Researcher: What surface does this nanobody cover on its target, a corrinoid adenosyltransferase from Pseudomonadota?

Target sequence: MDSTPHHQQGIAMSSRKDEKTRINRVITRTGDDGQTGLADGSRVAKDHPRIEALGSLDELNSALGVLRAHPLDEDLDRLIENLQQWLFDIGGELAIPATATLTDAELVEIESQADLINAELPPLKEFVLPGGNADAAWCHHCRTVARRAERRLVTLAAEEKVNPVSLAILNRLGDLLFIMARLINLRAETPESQWVRREDR

Starting nanobody: EVQLVESGGGLVQPGRSLTLSCAASGFTLRRYLMGWYRQAPGKQRELVAAITSLSINYADSVKGRFTISRDNAKNSIYLQMNSLRPEDTALYYCAAGKRLRDGKADYWGQGTQVTVSS

Computed backbone of the complex, before any changes:
């Protein structure tokens, strides 16, 4: 049992046996020795690659929550909410390693959403400097957090089995957040800053 | 100034088809979510169809019969209405906004009447 503030986590356990209060967060000392429990009952160091990966996914999901606190267009808010659900599902897979919840269906869906967004965007001639509207700037931040979470899952996958679909989804998510930030700025009519070649400065 | 101008309404027999058009001016379609609402006599205005860069949504009552589309080059959206029924009789409004499902669109057209009657 990890983690939940009143905004909680860990609600992946959907058994009927869980009809009691799922989580009352109480300060405990069970982790004071630098160890924590996994869902299979084992205990590992808090900096174990699996715990790092779980923490990175939680951080990404929280950053997406901050993005959604902006006045986003309804279609983007709904897309991000779906992505938050999938990030929670990936966390569940890591918490219970024998579980593989995400499938090619989700991967096809994220690729389809990326195609739809790309169809609205003009081509780029230069690299984009992250920024623009506040929500687009935060979306770029979420992109970089997603890239870091991906690196943590790659590290874990070198030592333990990780659902390869979930790795692919994180890889696509970095690209999706880039073009989503572009779409946010396009809809707001806020020009994107572009990198200027050194010889042109 | 933002304007939405609907056209294509009329009187049709049950089972027939109509195409509604909405021409937008004063903004580009990319800037807003676009949709069609309708208001039948004595009823509240309801969302019929919405279209965004990412999705198309329909009211349950029109799924399979109505198709929304958009043409960015003409800055217009369309509603193809097939297999029309008397209960589709309403004043149809084009709407634009950041959110449409709450009935809180930012801009509305004046509406075009569709009447389905024998």
């Amino acid at each position: 049992m990890d983690s939940t503030p009143h905004h909680q986590q860990g609600i992946a356990m959907s058994s009927r046996k869980d009809e009691k209060t799922r989580i009352n967060r109480v300060i405990t000392r069970t982790g004071d020795d630098g160890q924590t429990g996994l869902a299979d009952g084992s205990r590992v160091a808090k900096d174990h690659p699996r715990i790092e990966a779980l923490g990175s996914l939680d951080e990404l999901n929280s950053a997406l929550g901050v993005l959604r606190a902006h006045p986003l267009d309804e279609d983007l808010d709904r897309l991000i909410e779906n992505l938050q659900q999938w990030l929670f599902d990936i966390g569940g897979e890591l918490a219970i390693p024998a579980t593989a919840t995400l499938t090619d269906a989700e991967l096809v869906e994220i690729e389809s959403q990326a195609d739809l967004i790309n169809a609205e965007l003009p081509p780029l001639k230069e690299f984009v400097l992250p920024g623009g509207n506040a929500d687009a700037a935060w979306c770029h931040h979420c992109r970089t957090v997603a890239r870091r979470a991906e690196r943590r899952l790659v590290t874990l996958a070198a030592e333990e089995k990780v659902n390869p679909v979930s790795l692919a989804i994180l890889n696509r998510l970095g690209d999706l957040l880039f073009i989503m930030a572009r779409l946010i700025n396009l809809r707001a009519e806020t020009p994107e800053s572009q990198w200027v070649r050194r010889e042109d400065r | 100034e933002v304007q939405l101008v609907e056209s294509g309404g009329g009187l049709v027999q049950p089972g027939r088809s109509l195409t509604l058009s909405c021409a937008a001016s004063g903004f580009t379609l990319r800037r807003y979510l676009m949709g069609w609402y309708r208001q039948a006599p004595g009823k509240q205005r309801e969302l019929v169809a919405a279209i965004t860069s990412l999705s198309i949504n329909y009211a349950d009552s029109v799924k399979g019969r109505f198709t929304i589309s958009r043409d960015n080059a003409k800055n217009s959206i369309y509603l193809q209405m097939n297999s029309l029924r008397p209960e589709d009789t309403a004043l149809y409004y084009c709407a634009a906004g950041k959110r449409l499902r709450d009935g809180k669109a930012d801009y509305w057209g004046q509406g075009t009447q569709v009447t389905v009657s024998s």

Modeller: It covers a mostly helical patch where aliphatic side chains lie among acidic residues and arginines. All structures and binding outcomes here are computed predictions, not assay measurements. Numbering runs sequentially along each chain, without an antibody scheme.

Researcher: The first trial is L54→T, in CDR2. If built, would it beat the starting design?

Modeller: Probably not; it is predicted to fall far short. L54 rests against target D75, L76, L79 and I117, whereas the variant has no reliable bound position. Threonine may be too small and polar for this largely greasy spot.

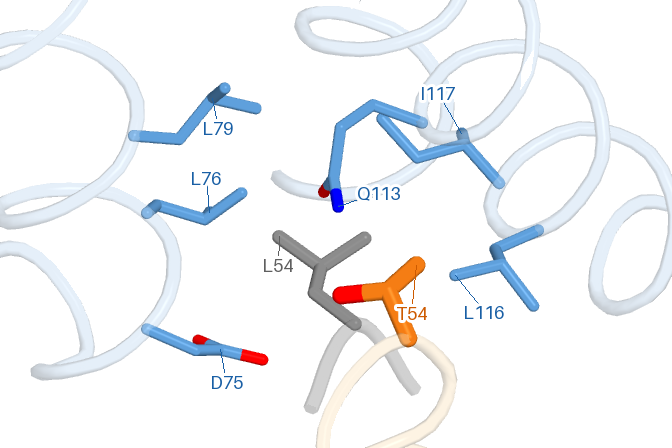
L54→T overlaid on the earlier pose, with the old side chain gray, the new one orange, and target residues including L76, L79 and I117 blue. These views use one predicted model apiece and draw its polar contacts as dashes; the description keeps to bonds found in a majority of the models.

Researcher: Will the target be bound less tightly after L33→E/L54→H?

Modeller: Yes, far less tightly in the prediction, with no dependable pose. L33, in CDR1, touches target D73 and E74, which could repel glutamate, while histidine brings polarity to the greasy spot. Either replacement could be responsible.

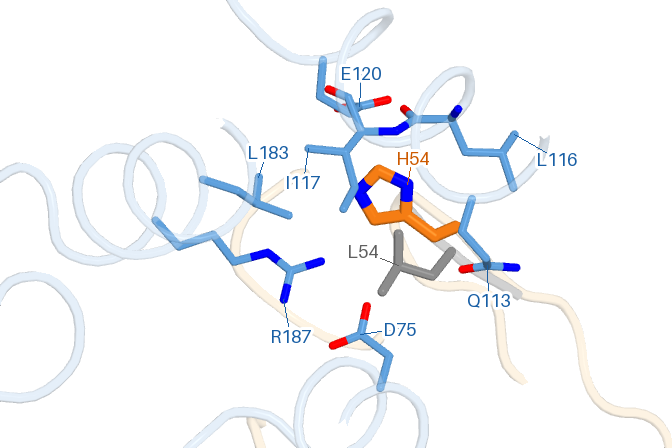
L54→H overlaid on the earlier pose, near target D75, I117 and L183.

Researcher: Would one anticipate weaker binding from R30→G/K98→N?

Modeller: Yes, much weaker binding is anticipated, and the placement becomes uncertain. R30 in CDR1 forms a salt bridge with target E120, as K98 in CDR3 does with target D73. Both positive charges disappear, but their effects cannot be separated.

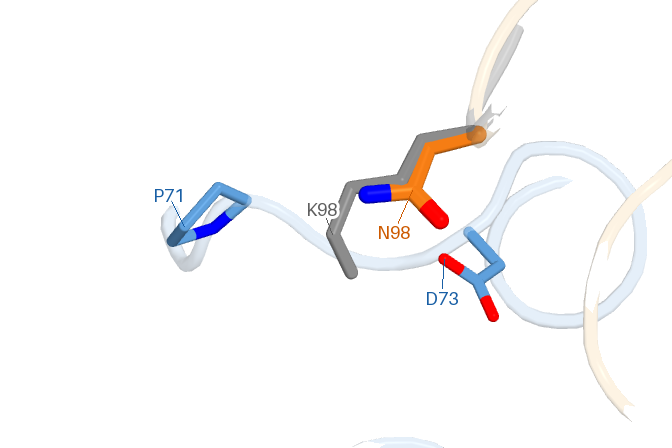
K98→N overlaid on the earlier pose, near target P71 and D73.

Researcher: Would L33→I alone beat the starting design?

Modeller: Probably not; predicted binding is far worse, with no convincing arrangement. Isoleucine is hydrophobic too, so leucine's fit against target D73 and E74 may depend on shape.

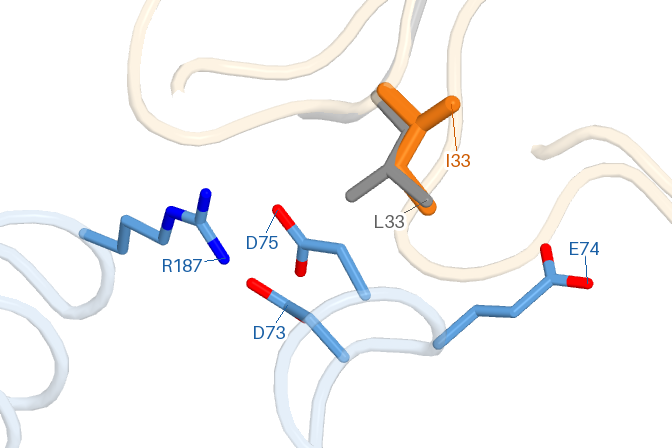
L33→I overlaid on the earlier pose, near target D73, E74 and D75.

Researcher: Will R31→K, in CDR1, loosen binding?

Modeller: Yes, greatly, as modelled. R31 lies against target E189 in a salt bridge, and the variant cannot be placed reliably. Lysine keeps the charge, suggesting that arginine's reach or flat guanidinium group matters.

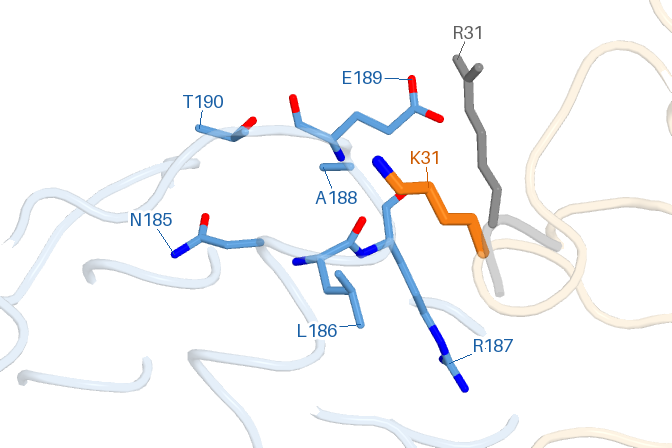
R31→K overlaid on the earlier pose, near target L186, R187 and E189.

Researcher: Should one expect S53→E/S55→H, in CDR2, to bind less well?

Modeller: Yes, a large loss is expected, without a clear pose. S53 touches target E120 and hydrogen-bonds to target R187, while S55 has no consistent partner. Glutamate beside E120 may be repelled, though histidine could also contribute.

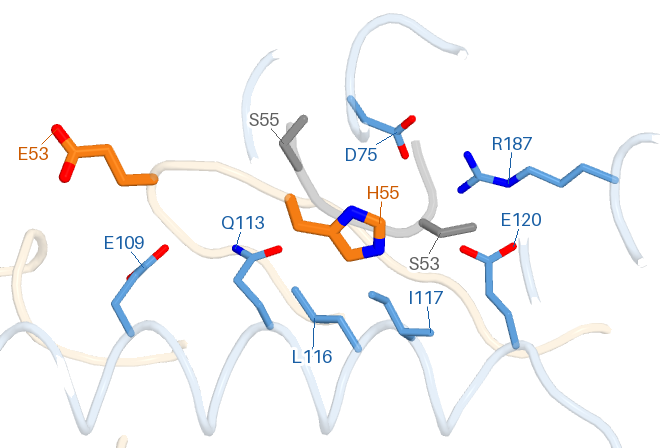
S53→E/S55→H with target residues including Q113, E120 and R187.

Researcher: Assuming R30→I/T52→S were built, would it beat the starting design?

Modeller: Most likely, yes; it is predicted to bind better and becomes the working design. I30 gives up arginine's salt bridge and hydrogen bond to target E120, but nestles against target E120, L183 and L186, its backbone hydrogen-bonding to R187. In CDR2, S52 keeps threonine's packing and hydrogen bond with target D75. Elsewhere, K98 gains packing against target D73, L33 loses it, and L54 leaves target L79. Hydrophobic contact at position 30 may explain the gain, but neither replacement is tested alone.

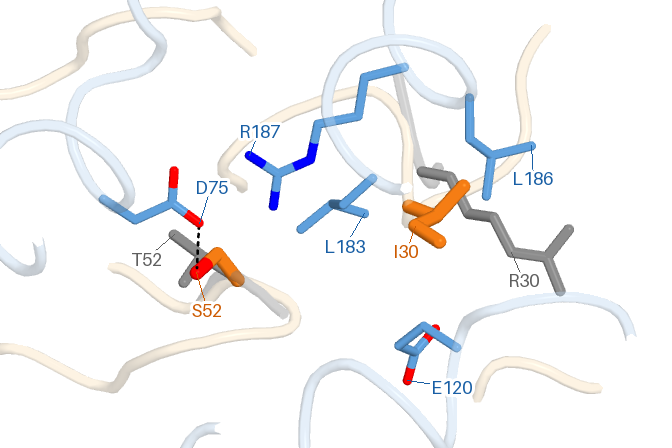
R30→I/T52→S with target D75, E120, L183, L186 and R187.

Researcher: Will the target be held less tightly after R99→K, in CDR3?

Modeller: No, more tightly by prediction, so K99 is carried forward. Lysine still touches target E74 but loses arginine's hydrogen bond to the backbone of target L72. These contacts do not explain the improvement.

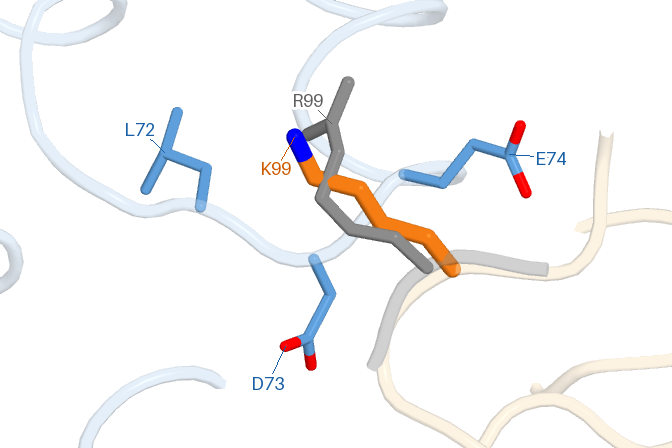
R99→K with target L72, D73 and E74.

Researcher: Would one anticipate S52→N/K99→R binding less well than the working design?

Modeller: Yes, far weaker binding is anticipated, with no trustworthy pose. This undoes the previous gain, and asparagine may also fit poorly where the smaller serine hydrogen-bonds to target D75.

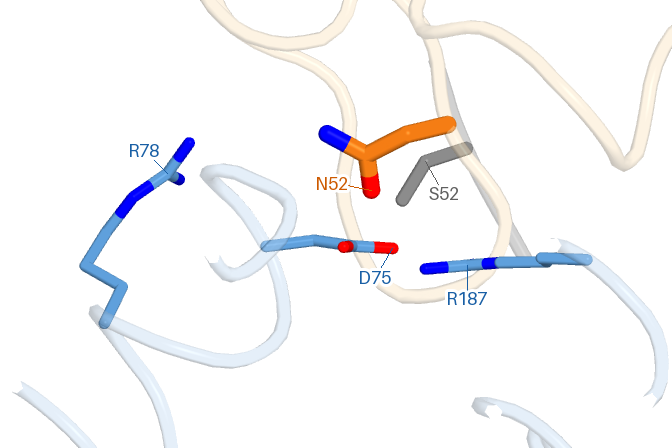
S52→N with target D75, R78 and R187.

Researcher: Would K98→H/L100→T, in CDR3, outdo the working design?

Modeller: Probably not; it is computed to fall far behind, its placement unresolved. Both original residues hydrogen-bond to target E74 through their backbones, and K98 pairs with target D73. Mostly neutral histidine would probably forfeit that salt bridge, though threonine's share is unknown.

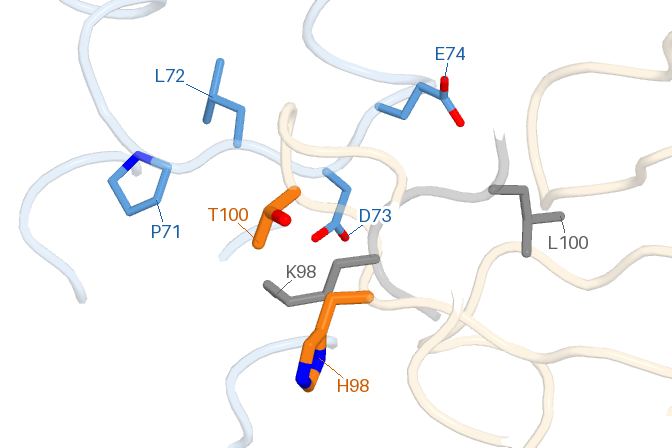
K98→H/L100→T overlaid on the earlier pose, near target L72, D73 and E74.

Researcher: Will binding be looser after L33→Y?

Modeller: Yes, much looser in the prediction, with no settled pose. In the working design, L33 sits against target E74 and D75, where an aromatic ring may be too bulky.

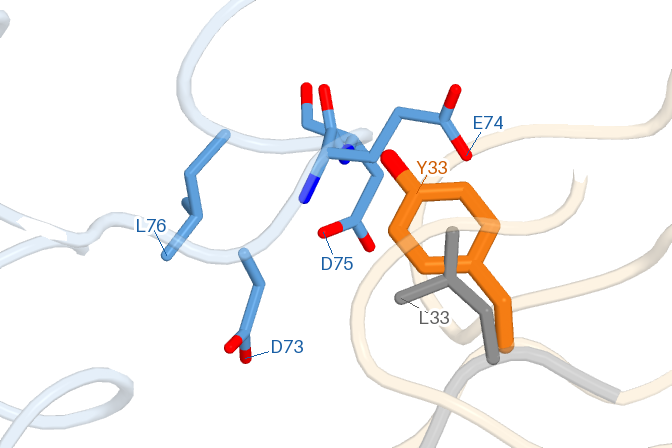
L33→Y overlaid on the earlier pose, near target D73, E74 and D75.

Researcher: Should one expect weaker binding from I30→R/L33→A?

Modeller: Yes, a steep drop is expected, and the docking is uncertain. The trial removes the isoleucine beside target L183 and L186 and shortens the side chain meeting target E74 and D75. Lost packing at either site could matter.

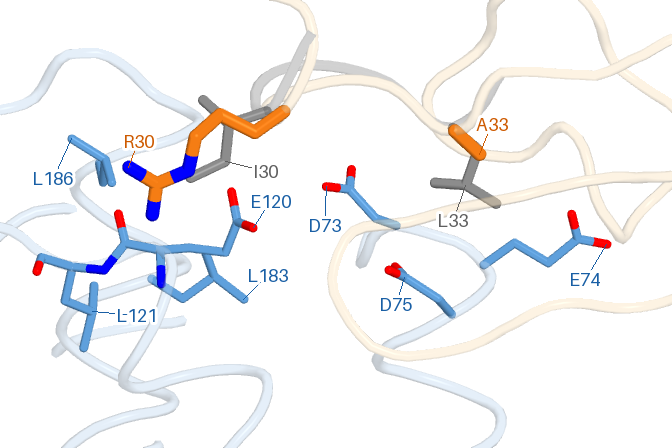
I30→R/L33→A overlaid on the earlier pose, near target E74, D75, E120 and L186.

Researcher: If built, would R31→Q/S52→L beat the working design?

Modeller: Probably not; it is predicted to be far weaker, with no reliable placement. Glutamine cannot keep the salt bridge to target E189, and leucine lacks serine's hydroxyl for target D75. Either loss is a plausible cause.

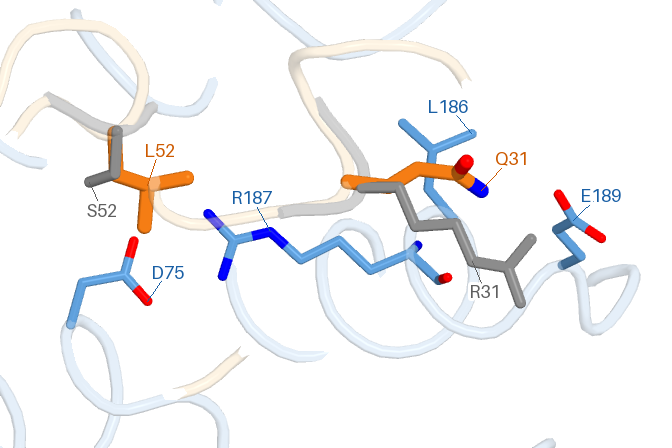
R31→Q/S52→L overlaid on the earlier pose, near target D75 and E189.

Researcher: Will the target be bound less tightly after S53→G/R101→P?

Modeller: Yes, far less tightly, as modelled. S53 rests on target E120, whereas glycine only grazes target L116 and E120. R101, in CDR3, packs and forms a salt bridge with target E74, whereas proline merely brushes target R78. K98 and K99 also lose packing against target D73 and E74, and binder D102 approaches the like-charged E74. A poorer match to this acidic stretch may be responsible, though glycine could contribute.

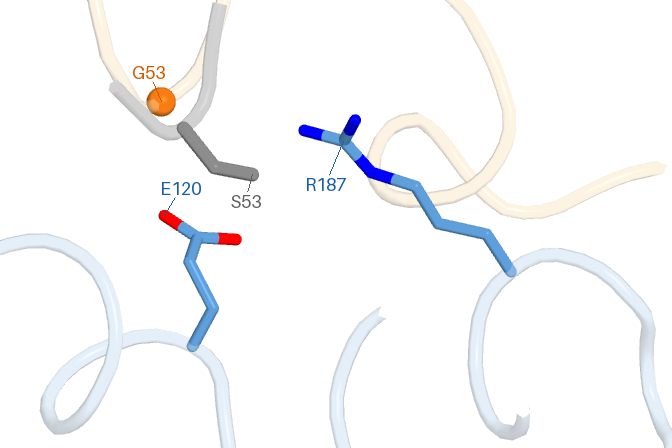
S53→G with target E120 and R187.

Researcher: Would one anticipate weaker binding from L54→I/N57→D, in CDR2?

Modeller: No; better binding is predicted, and both replacements join the working design. I54 retains contact with target D75, L76 and I117 and adds L79 and L183, although the backbone hydrogen bond to target Q113 is absent here. D57 forms a salt bridge with target R78, which asparagine scarcely reaches, and S53 gains a hydrogen bond to target E120. Packing, charge pairing or both could help.

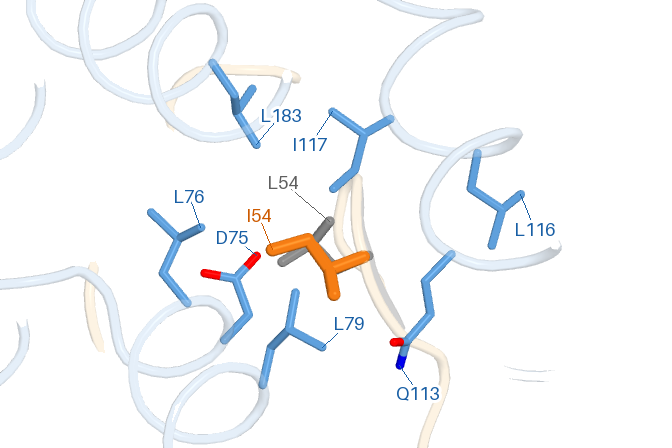
L54→I with target residues including L76, L79, I117 and L183.

Researcher: Assuming S55→I were built, would it beat the working design?

Modeller: Most likely, yes; predicted binding improves, and the replacement stays. Serine hardly meets target D75, while isoleucine lies against target D75 and R78. Charged residues have nonpolar stems, which probably offer it a packing surface.

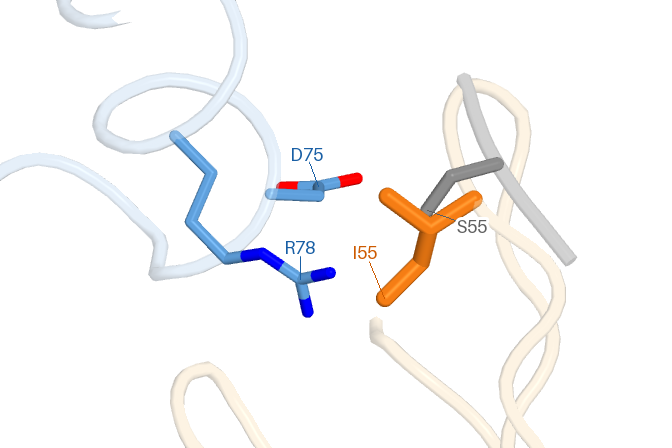
S55→I with target D75 and R78.

Researcher: Which design is best overall?

Modeller: The one carrying R30→I/T52→S/L54→I/S55→I/N57→D/R99→K. It is predicted to bind far better than the start, with a confidently modelled interface.

Its sequence: EVQLVESGGGLVQPGRSLTLSCAASGFTLIRYLMGWYRQAPGKQRELVAAISSIIIDYADSVKGRFTISRDNAKNSIYLQMNSLRPEDTALYYCAAGKKLRDGKADYWGQGTQVTVSS

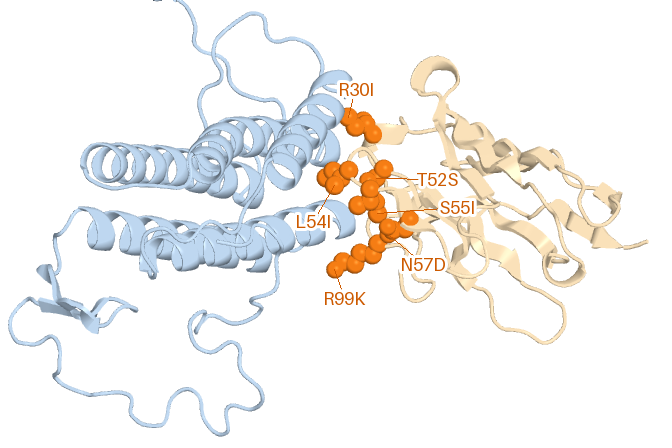
The final complex, with the target pale blue, the binder pale orange and side chains differing from the start as orange spheres.

Researcher: What does this target want from a binder?

Modeller: The predictions favor aliphatic packing surrounded by complementary charges. Binder I54 covers target L76, L79 and I117, binder I30 meets target L183 and L186, and binder I55 lies along target D75 and R78. Small hydroxyl side chains at binder positions 52 and 53 hydrogen-bond to target D75 and E120.

Binder R31, framework R70, K98 and R101 pair with target E189, E120, D73 and E74, respectively, while binder D57 answers target R78. Similar side chains are not interchangeable: the predictions prefer arginine to lysine at binder position 31, the reverse at 99, and leucine to isoleucine or tyrosine at 33.

They argue against a small polar residue at 54. More tentatively, because those replacements come paired with others, they disfavor bulk at 52, acid at 33 or 53, and removing the positive charge at 98 or 101.